User: The target is the bacterial chemotaxis protein CheW. Its site combines hydrophobic strand and helix residues with loops carrying charged side chains. The binder is a nanobody, numbered sequentially rather than by an antibody scheme.

Target: MPDLVRAPGTRIVRRGIERGPVREFLVFSLASELYGVELARIREILSPPPVTPVPRSPPEVVGVCSVRGLLVTVVDLRRKLRVEERPLGRRARILLALAQSGETIGLLVDEVKQVMRLGDGEIEPSANALGGDLSEHVLGIGRPQGMFLILLDLSAIVSS

Starting nanobody: DVQLVESGGGLVQAGGSLRLSCAASGFTFGNDWMYWGRQAPGKGREWVSDISSSGSSTYYASSVKGRFTISRDNAKNTLYLQMNNLKPEDTALYYCVKLNSSNGMLRFVWGQGTQVTVSS

Computed backbone of the complex, before any changes:
């Protein structure tokens, strides 16, 4: 009975089954603080193209830009989250995300840092732990490898 | 204004114990999760432990689990960290931390810190 070839040892490659589900987050900075959004929600990361201001737009809206012929509204996450606005450096990026409306929205951030994988034990849901008007923008607190991350609810941030 | 004032740090020999306290004001303490962070010399800020608003849930970094105990007294607006079996690697500036999600900025607010030095 030569069934030894692909027996239990092959099953060990069940690709992370022992860790449970993990979520991938794009980690970026606003001023000196670290934030994360779900990577699956981000379509593309761009160096900021020229952005045209739009009269009478909400304060968090920088304006619009063209991405391969499509008009994209650019939102400054620092203004949305009331974080200190420092002059943008060369490391500034726009994260392209899909809103519930089907519209692509650009999110301006100070710097993209890395992608991190977080298990459920590294994510602390914040829904019942926070008070205040910004709590709806927070998915939870991430603590991968001893870091402090504010995990943003991208659906809440891009909805209007 | 949110204020977080840590105390209870000091010099202690390895194997010793310290109890840190954090006096909190300027917010409704019992509505918020609270955190302990630390920064060792030459290293970045590190999450150590956190506790739910009611105190019913507690979480610890693997490096301190079983040695440190986080607690809170909502009637006194005070957060605690009991640190037992201290090691030289625990030497750091220890911070009381909360997430600010209203009336200003969405960011962590850190206290001034209290120094813990563990000698071998």
């Amino acid at each position: 009975m030569p069934d030894l070839v692909r027996a239990p040892g092959t099953r060990i490659v069940r690709r992370g089954i022992e860790r449970g589900p993990v979520r991938e987050f794009l980690v970026f900075s606003l001023a000196s603080e670290l934030y994360g959004v779900e990577l699956a929600r981000i379509r593309e990361i761009l160096s900021p193209p020229p952005v045209t201001p739009v009269p009478r737009s909400p304060p968090e809206v920088v304006g619009v830009c063209s991405v391969r012929g499509l008009l994209v509204t650019v939102v400054d996450l620092r203004r949305k989250l009331r974080v200190e606005e420092r002059p943008l450096g060369r490391r500034a990026r726009i994260l392209l995300a899909l809103a519930q409306s089907g519209e692509t929205i650009g999110l301006l951030v100070d710097e993209v840092k890395q992608v991190m994988r977080l298990g459920d034990g590294e994510i602390e849901p914040s829904a019942n732990a926070l008070g205040g008007d910004l709590s709806e923008h927070v998915l939870g607190i991430g603590r991968p490898q001893g870091m402090f991350l504010i995990l943003l609810d991208l659906s809440a941030i891009v909805s209007s | 204004d949110v204020q977080l004032v840590e105390s209870g740090g000091g010099l202690v020999q390895a194997g010793g114990s310290l109890r840190l306290s954090c006096a909190a004001s300027g917010f409704t303490f019992g509505n918020d999760w609270m955190y302990w962070g630390r920064q060792a010399p030459g290293k970045g800020r590190e999450w150590v432990s956190d506790i739910s608003s009611s105190g019913s849930s507690t979480y610890y970094a693997s490096s301190v689990k079983g040695r440190f105990t986080i607690s809170r007294d909502n009637a006194k607006n005070t957060l605690y960290l009991q640190m037992n079996n201290l090691k030289p690697e625990d030497t750091a500036l220890y911070y009381c931390v909360k997430l600010n999600s209203s009336n200003g900025m969405l960011r962590f607010v850190w206290g001034q810190g209290t120094q813990v030095t563990v000698s071998s």

How do they meet?

Model: Every structure and binding outcome here is computed, not measured. In the binder's CDR3, L99, L106 and F108 cover target L81, L130, V138, I141, F148 and I150. CDR1 faces target E124, while D50 in CDR2 forms a salt bridge with target R143.

User: Binder L106 rests against target L81, V138 and I150, and its backbone hydrogen-bonds to target Y35 and L81. What does L106A do?

Model: Predicted binding is reduced, and the starting design remains the incumbent. The variant has no reliable placement on CheW. In this background, alanine probably leaves too much hydrophobic surface uncovered.

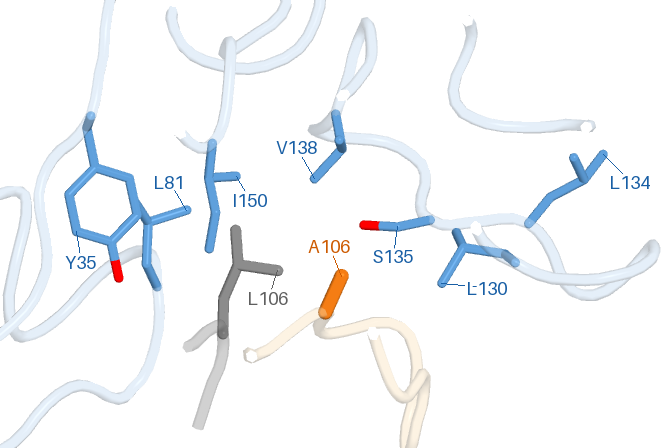
L106A near target L81, V138 and I150, with the old side chain gray, the new one orange and target residues blue. Only one of the repeated predictions is pictured each time, with dashes for its possible hydrogen bonds; the text follows the consensus of the predictions, so the two can differ.

User: What about S101I+N103E+R107F in CDR3? Binder S101 hydrogen-bonds to the backbone of target G131 and L134, N103 grazes target R82 and D133, and R107 lies against target E33.

Model: This is a far poorer predicted binder, with no dependable model of the complex. Losing serine's hydroxyl or the positive charge beside target E33 could matter, but the mutations cannot be judged separately.

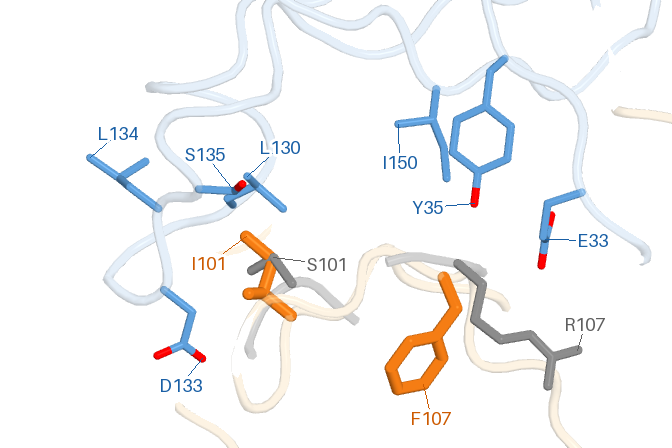
S101I and R107F with target E33, L134 and S135.

User: Binder F108 touches target I141, F148 and I150. How does F108L fare?

Model: It is predicted to be damaging. No clear binding mode emerges, so it is only an inference that leucine fills less of the space in the starting arrangement.

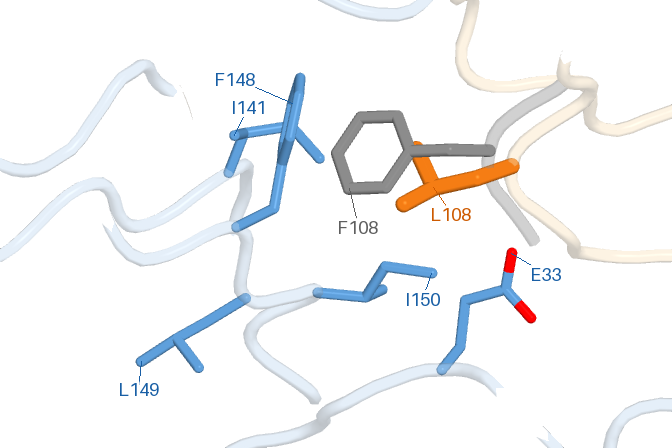
F108L beside target I141, F148 and I150.

User: And Y35W+D50T+F108R? Binder Y35 hydrogen-bonds to target E124 and contacts target I141 and F148, D50 pairs with target R143, and F108 covers the hydrophobic patch.

Model: Predicted binding is greatly reduced, leaving the incumbent in place. The variant cannot be docked with confidence. Crowding at position 35, a lost salt bridge and a charge on hydrophobic surface are all possible causes.

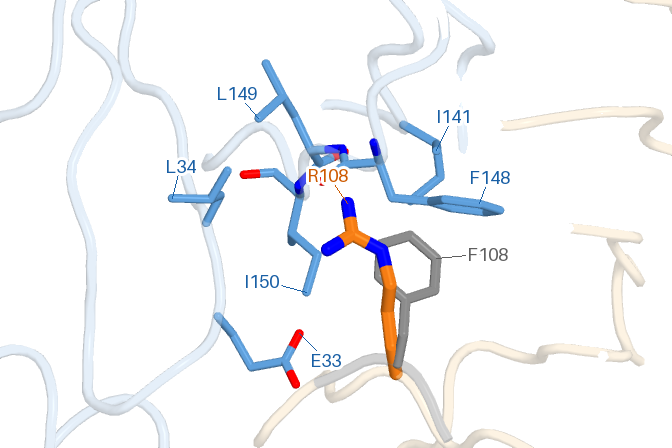
F108R, laid onto the earlier design's pose, near target E33, I141, F148 and I150.

User: Binder W33, in CDR1, leans on target E124, while L106 and F108 span the patch from target L81 to F148. What happens with W33R+L106A+F108L?

Model: This is a better predicted binder and becomes the incumbent. Binder R33 forms a salt bridge with target E124 and touches A129. A106 retains contact with target L81 and its backbone bond to target Y35, and L108 meets target E33, F148 and I150. Framework W110 gains a hydrogen bond to target E33, although binder S101 loses its bond to target L134.

Both CDR3 mutations are unfavorable alone, so context matters. The salt bridge may anchor an arrangement that suits smaller side chains, though W33R is not tested alone.

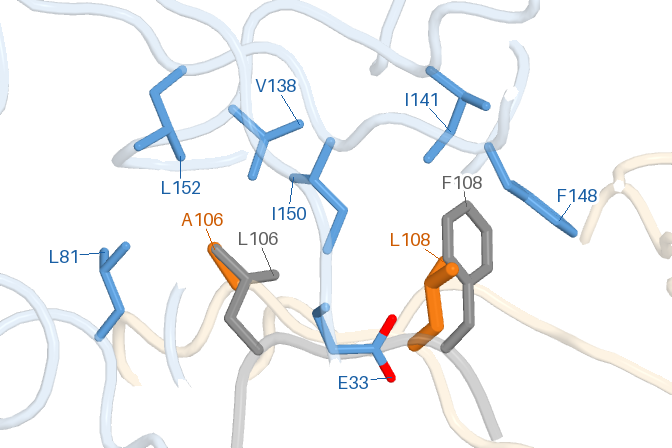
L106A and F108L among target E33, L81, F148 and I150.

User: Binder N31, in CDR1, only brushes target L130 and G131. Does N31Y change anything?

Model: Predicted binding is essentially unchanged, so the incumbent keeps N31. Y31 makes a backbone hydrogen bond with target G131, but the ring itself appears to add little.

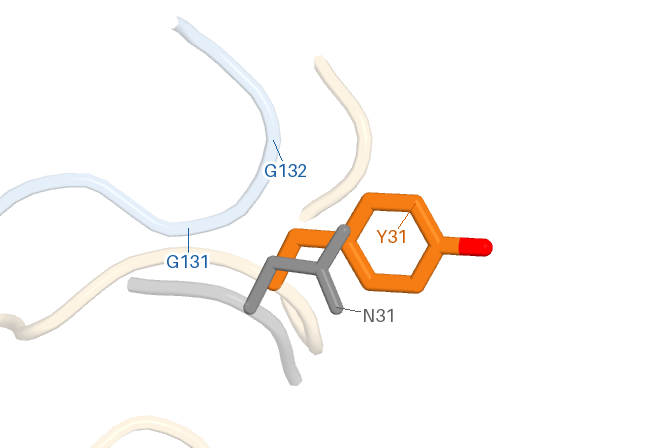
N31Y next to target G131 and G132.

User: Binder R33 pairs with target E124 and contacts A129. What follows from R33L?

Model: It is predicted to diminish binding sharply, and arginine stays. The nanobody no longer settles into a trustworthy position. Leucine offers neither the charge nor the reach, which suggests that the salt bridge is central to this interface.

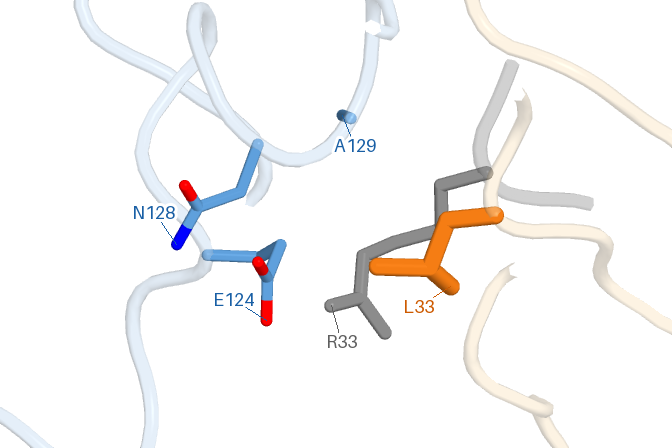
R33L with target E124, N128 and A129.

User: Back at binder N31, on the edge of target L130 and G131, how about N31S?

Model: Predicted binding is improved, and S31 joins the incumbent. Serine makes no persistent target contact here, so its own contacts do not explain the gain. Nearby, binder Y35 regains its hydrogen bond to target E124, while binder R33 sits less snugly against E124 and nears the like-charged target R143.

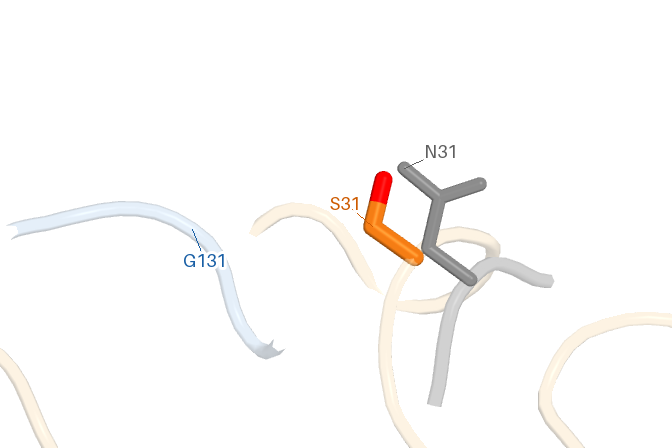
N31S beside target G131.

User: Binder Y35 now has that bond to target E124 and lies against target I141 and F148. What does Y35I do?

Model: It is predicted to be advantageous and is carried forward. I35 touches just target F148, but its neighbors adjust: binder R33 reaches target I141, D50 meets target F148, and Y59 meets target E124. Some contacts go, including the backbone bond from framework W47 to target G146. A compact hydrophobic residue may let these neighbors close in, outweighing the lost hydrogen bonds.

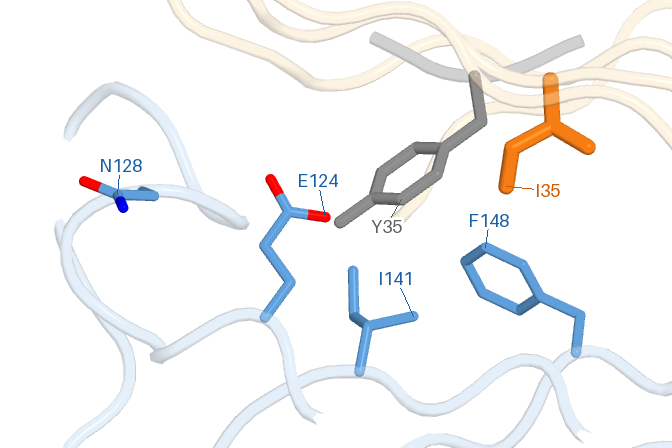
Y35I among target E124, I141 and F148.

User: In this incumbent, binder S31 makes backbone hydrogen bonds with target G131 and G132. And S31T?

Model: The mutation is predicted to be tolerated, with no clear gain, so serine stays. T31 only skims target L130 and G131. Binder R33 loses contact with target I141, and S101 its bond to target S135, apparently at little cost.

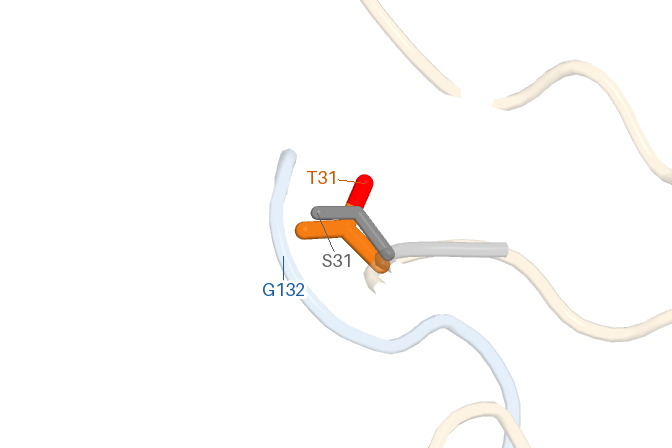
S31T near target G132.

User: I35Y+A106L+L108F restores those starting residues. Binder I35 touches target F148, A106 bonds through its backbone to target Y35 and L81, and L108 contacts target E33 and I150. What is the outcome?

Model: It is a much poorer predicted binder than the incumbent and lacks a convincing bound arrangement. Binder S31 and R33 therefore seem insufficient by themselves. The larger residues may collectively obstruct the fit that arginine favors, though none can be blamed individually.

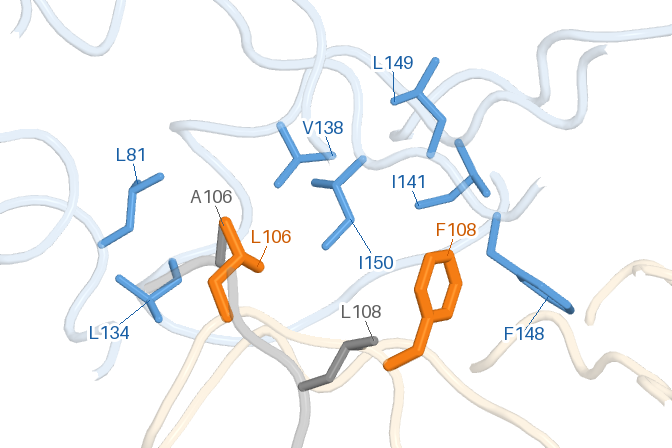
A106L and L108F with target L81, V138, F148 and I150.

User: Binder S101 sits against target L130 and shares a backbone hydrogen bond with target S135. What about S101N?

Model: Predicted binding is reduced. N101 keeps the contact with target L130 and hydrogen-bonds to its backbone, but a bond to target S135 shifts from binder M105 to G104, and binder R33 leaves target I141. The longer side chain may nudge CDR3 into a less suitable shape.

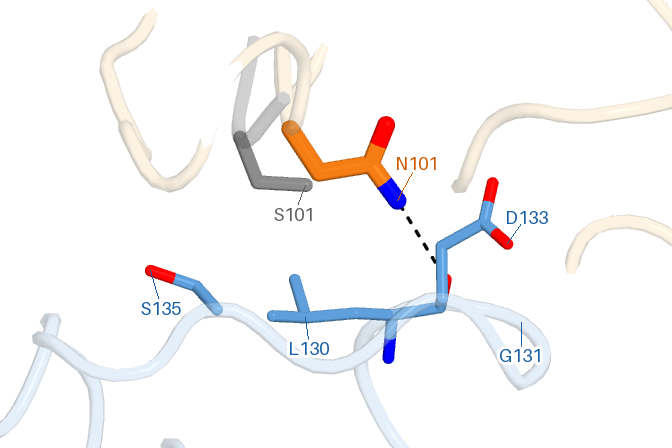
S101N near target L130, G131 and S135.

User: Binder L108 lies against target E33 and I150. How does L108Y compare?

Model: The variant is a poorer predicted binder. Y108 keeps those contacts and adds target F148, yet binder S101 and M105 lose their backbone bonds to target S135. A ring suits this position in the starting design, but here it seems to displace the rest of the loop.

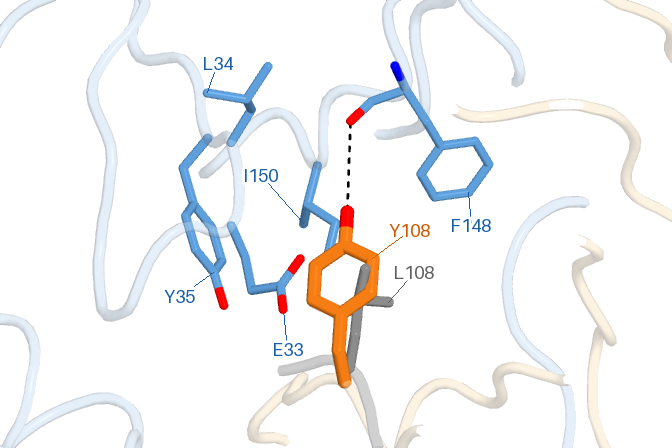
L108Y beside target E33, F148 and I150.

User: Binder A106 nestles against target L81, with backbone bonds to it and to target Y35. What does A106E bring?

Model: It is predicted to diminish binding, so alanine stays. E106 keeps the bond to target Y35, hydrogen-bonds to target S135 and touches V138. Binder R33 also gains a salt bridge with target D133. However, binder S101, G104 and M105 lose backbone bonds to target S135 or H137. Glutamate probably competes with its own loop for S135 while bringing charge into a hydrophobic area.

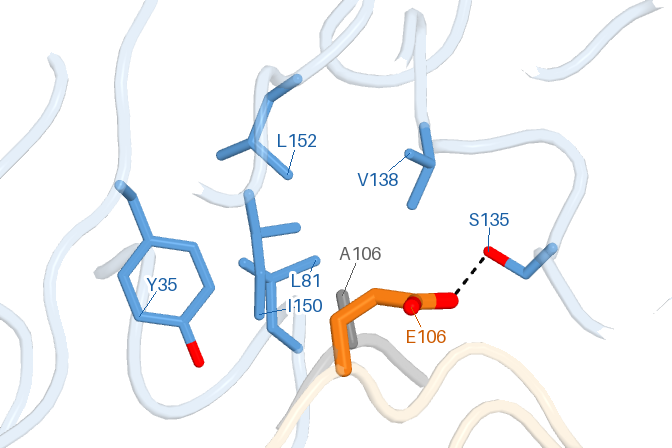
A106E among target Y35, L81, S135 and V138.

User: Consider D50Y+S101Y+L108H. Binder D50 pairs with target R143 and touches F148, though it is near the like-charged target E124. S101 contacts target L130 and S135, and L108 target E33 and I150. What happens?

Model: The combination is predicted to be severely damaging, and the incumbent stands. Its contacts are too uncertain to read. Removing the salt bridge and introducing bulky rings could each contribute.

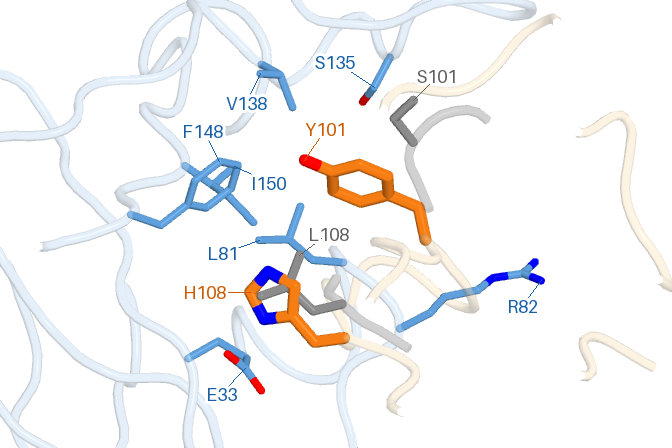
S101Y and L108H, laid onto the earlier design's pose, near target E33, S135, F148 and I150.

User: Which design comes out best overall?

Model: The one carrying N31S+W33R+Y35I+L106A+F108L. It is a far better predicted binder than the start, with a confidently modelled interface.

Final nanobody: DVQLVESGGGLVQAGGSLRLSCAASGFTFGSDRMIWGRQAPGKGREWVSDISSSGSSTYYASSVKGRFTISRDNAKNTLYLQMNNLKPEDTALYYCVKLNSSNGMARLVWGQGTQVTVSS

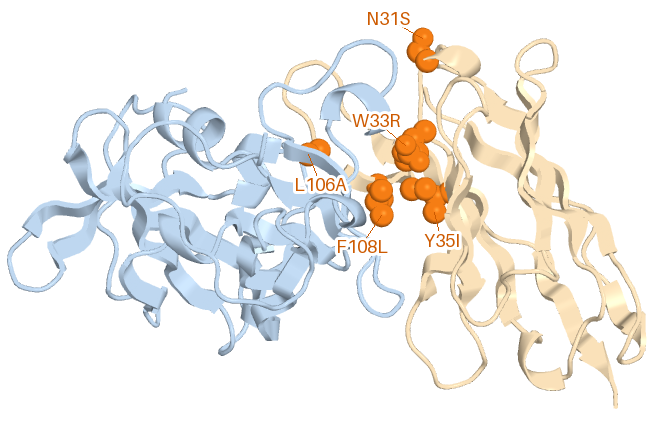
The final complex, with CheW pale blue, the nanobody pale orange and the side chains changed by N31S+W33R+Y35I+L106A+F108L as orange spheres.

User: So what does this target want from a binder?

Model: The predictions favor arginine at binder position 33, pairing with target E124 and hydrogen-bonding to the backbone of target N128 and A129. Binder D50 supplies a complementary charge for target R143, though its contribution is never isolated.

Around that anchor, they favor compact hydrophobic side chains: binder I35 on target F148, A106 on target L81, and L108 on target I150. The unmutated binder W47, L99 and W110 complete the surface. Serine suits binder positions 31 and 101, whose backbones bond to the target loop from G131 to S135, with position 31 the more forgiving.

They disfavor leucine at binder position 33, asparagine at 101, glutamate at 106 and tyrosine at 108, even where the new residue adds contacts. The smaller residues at 106 and 108 are favored as a set with R33, since either one alone reduces predicted binding of the starting design.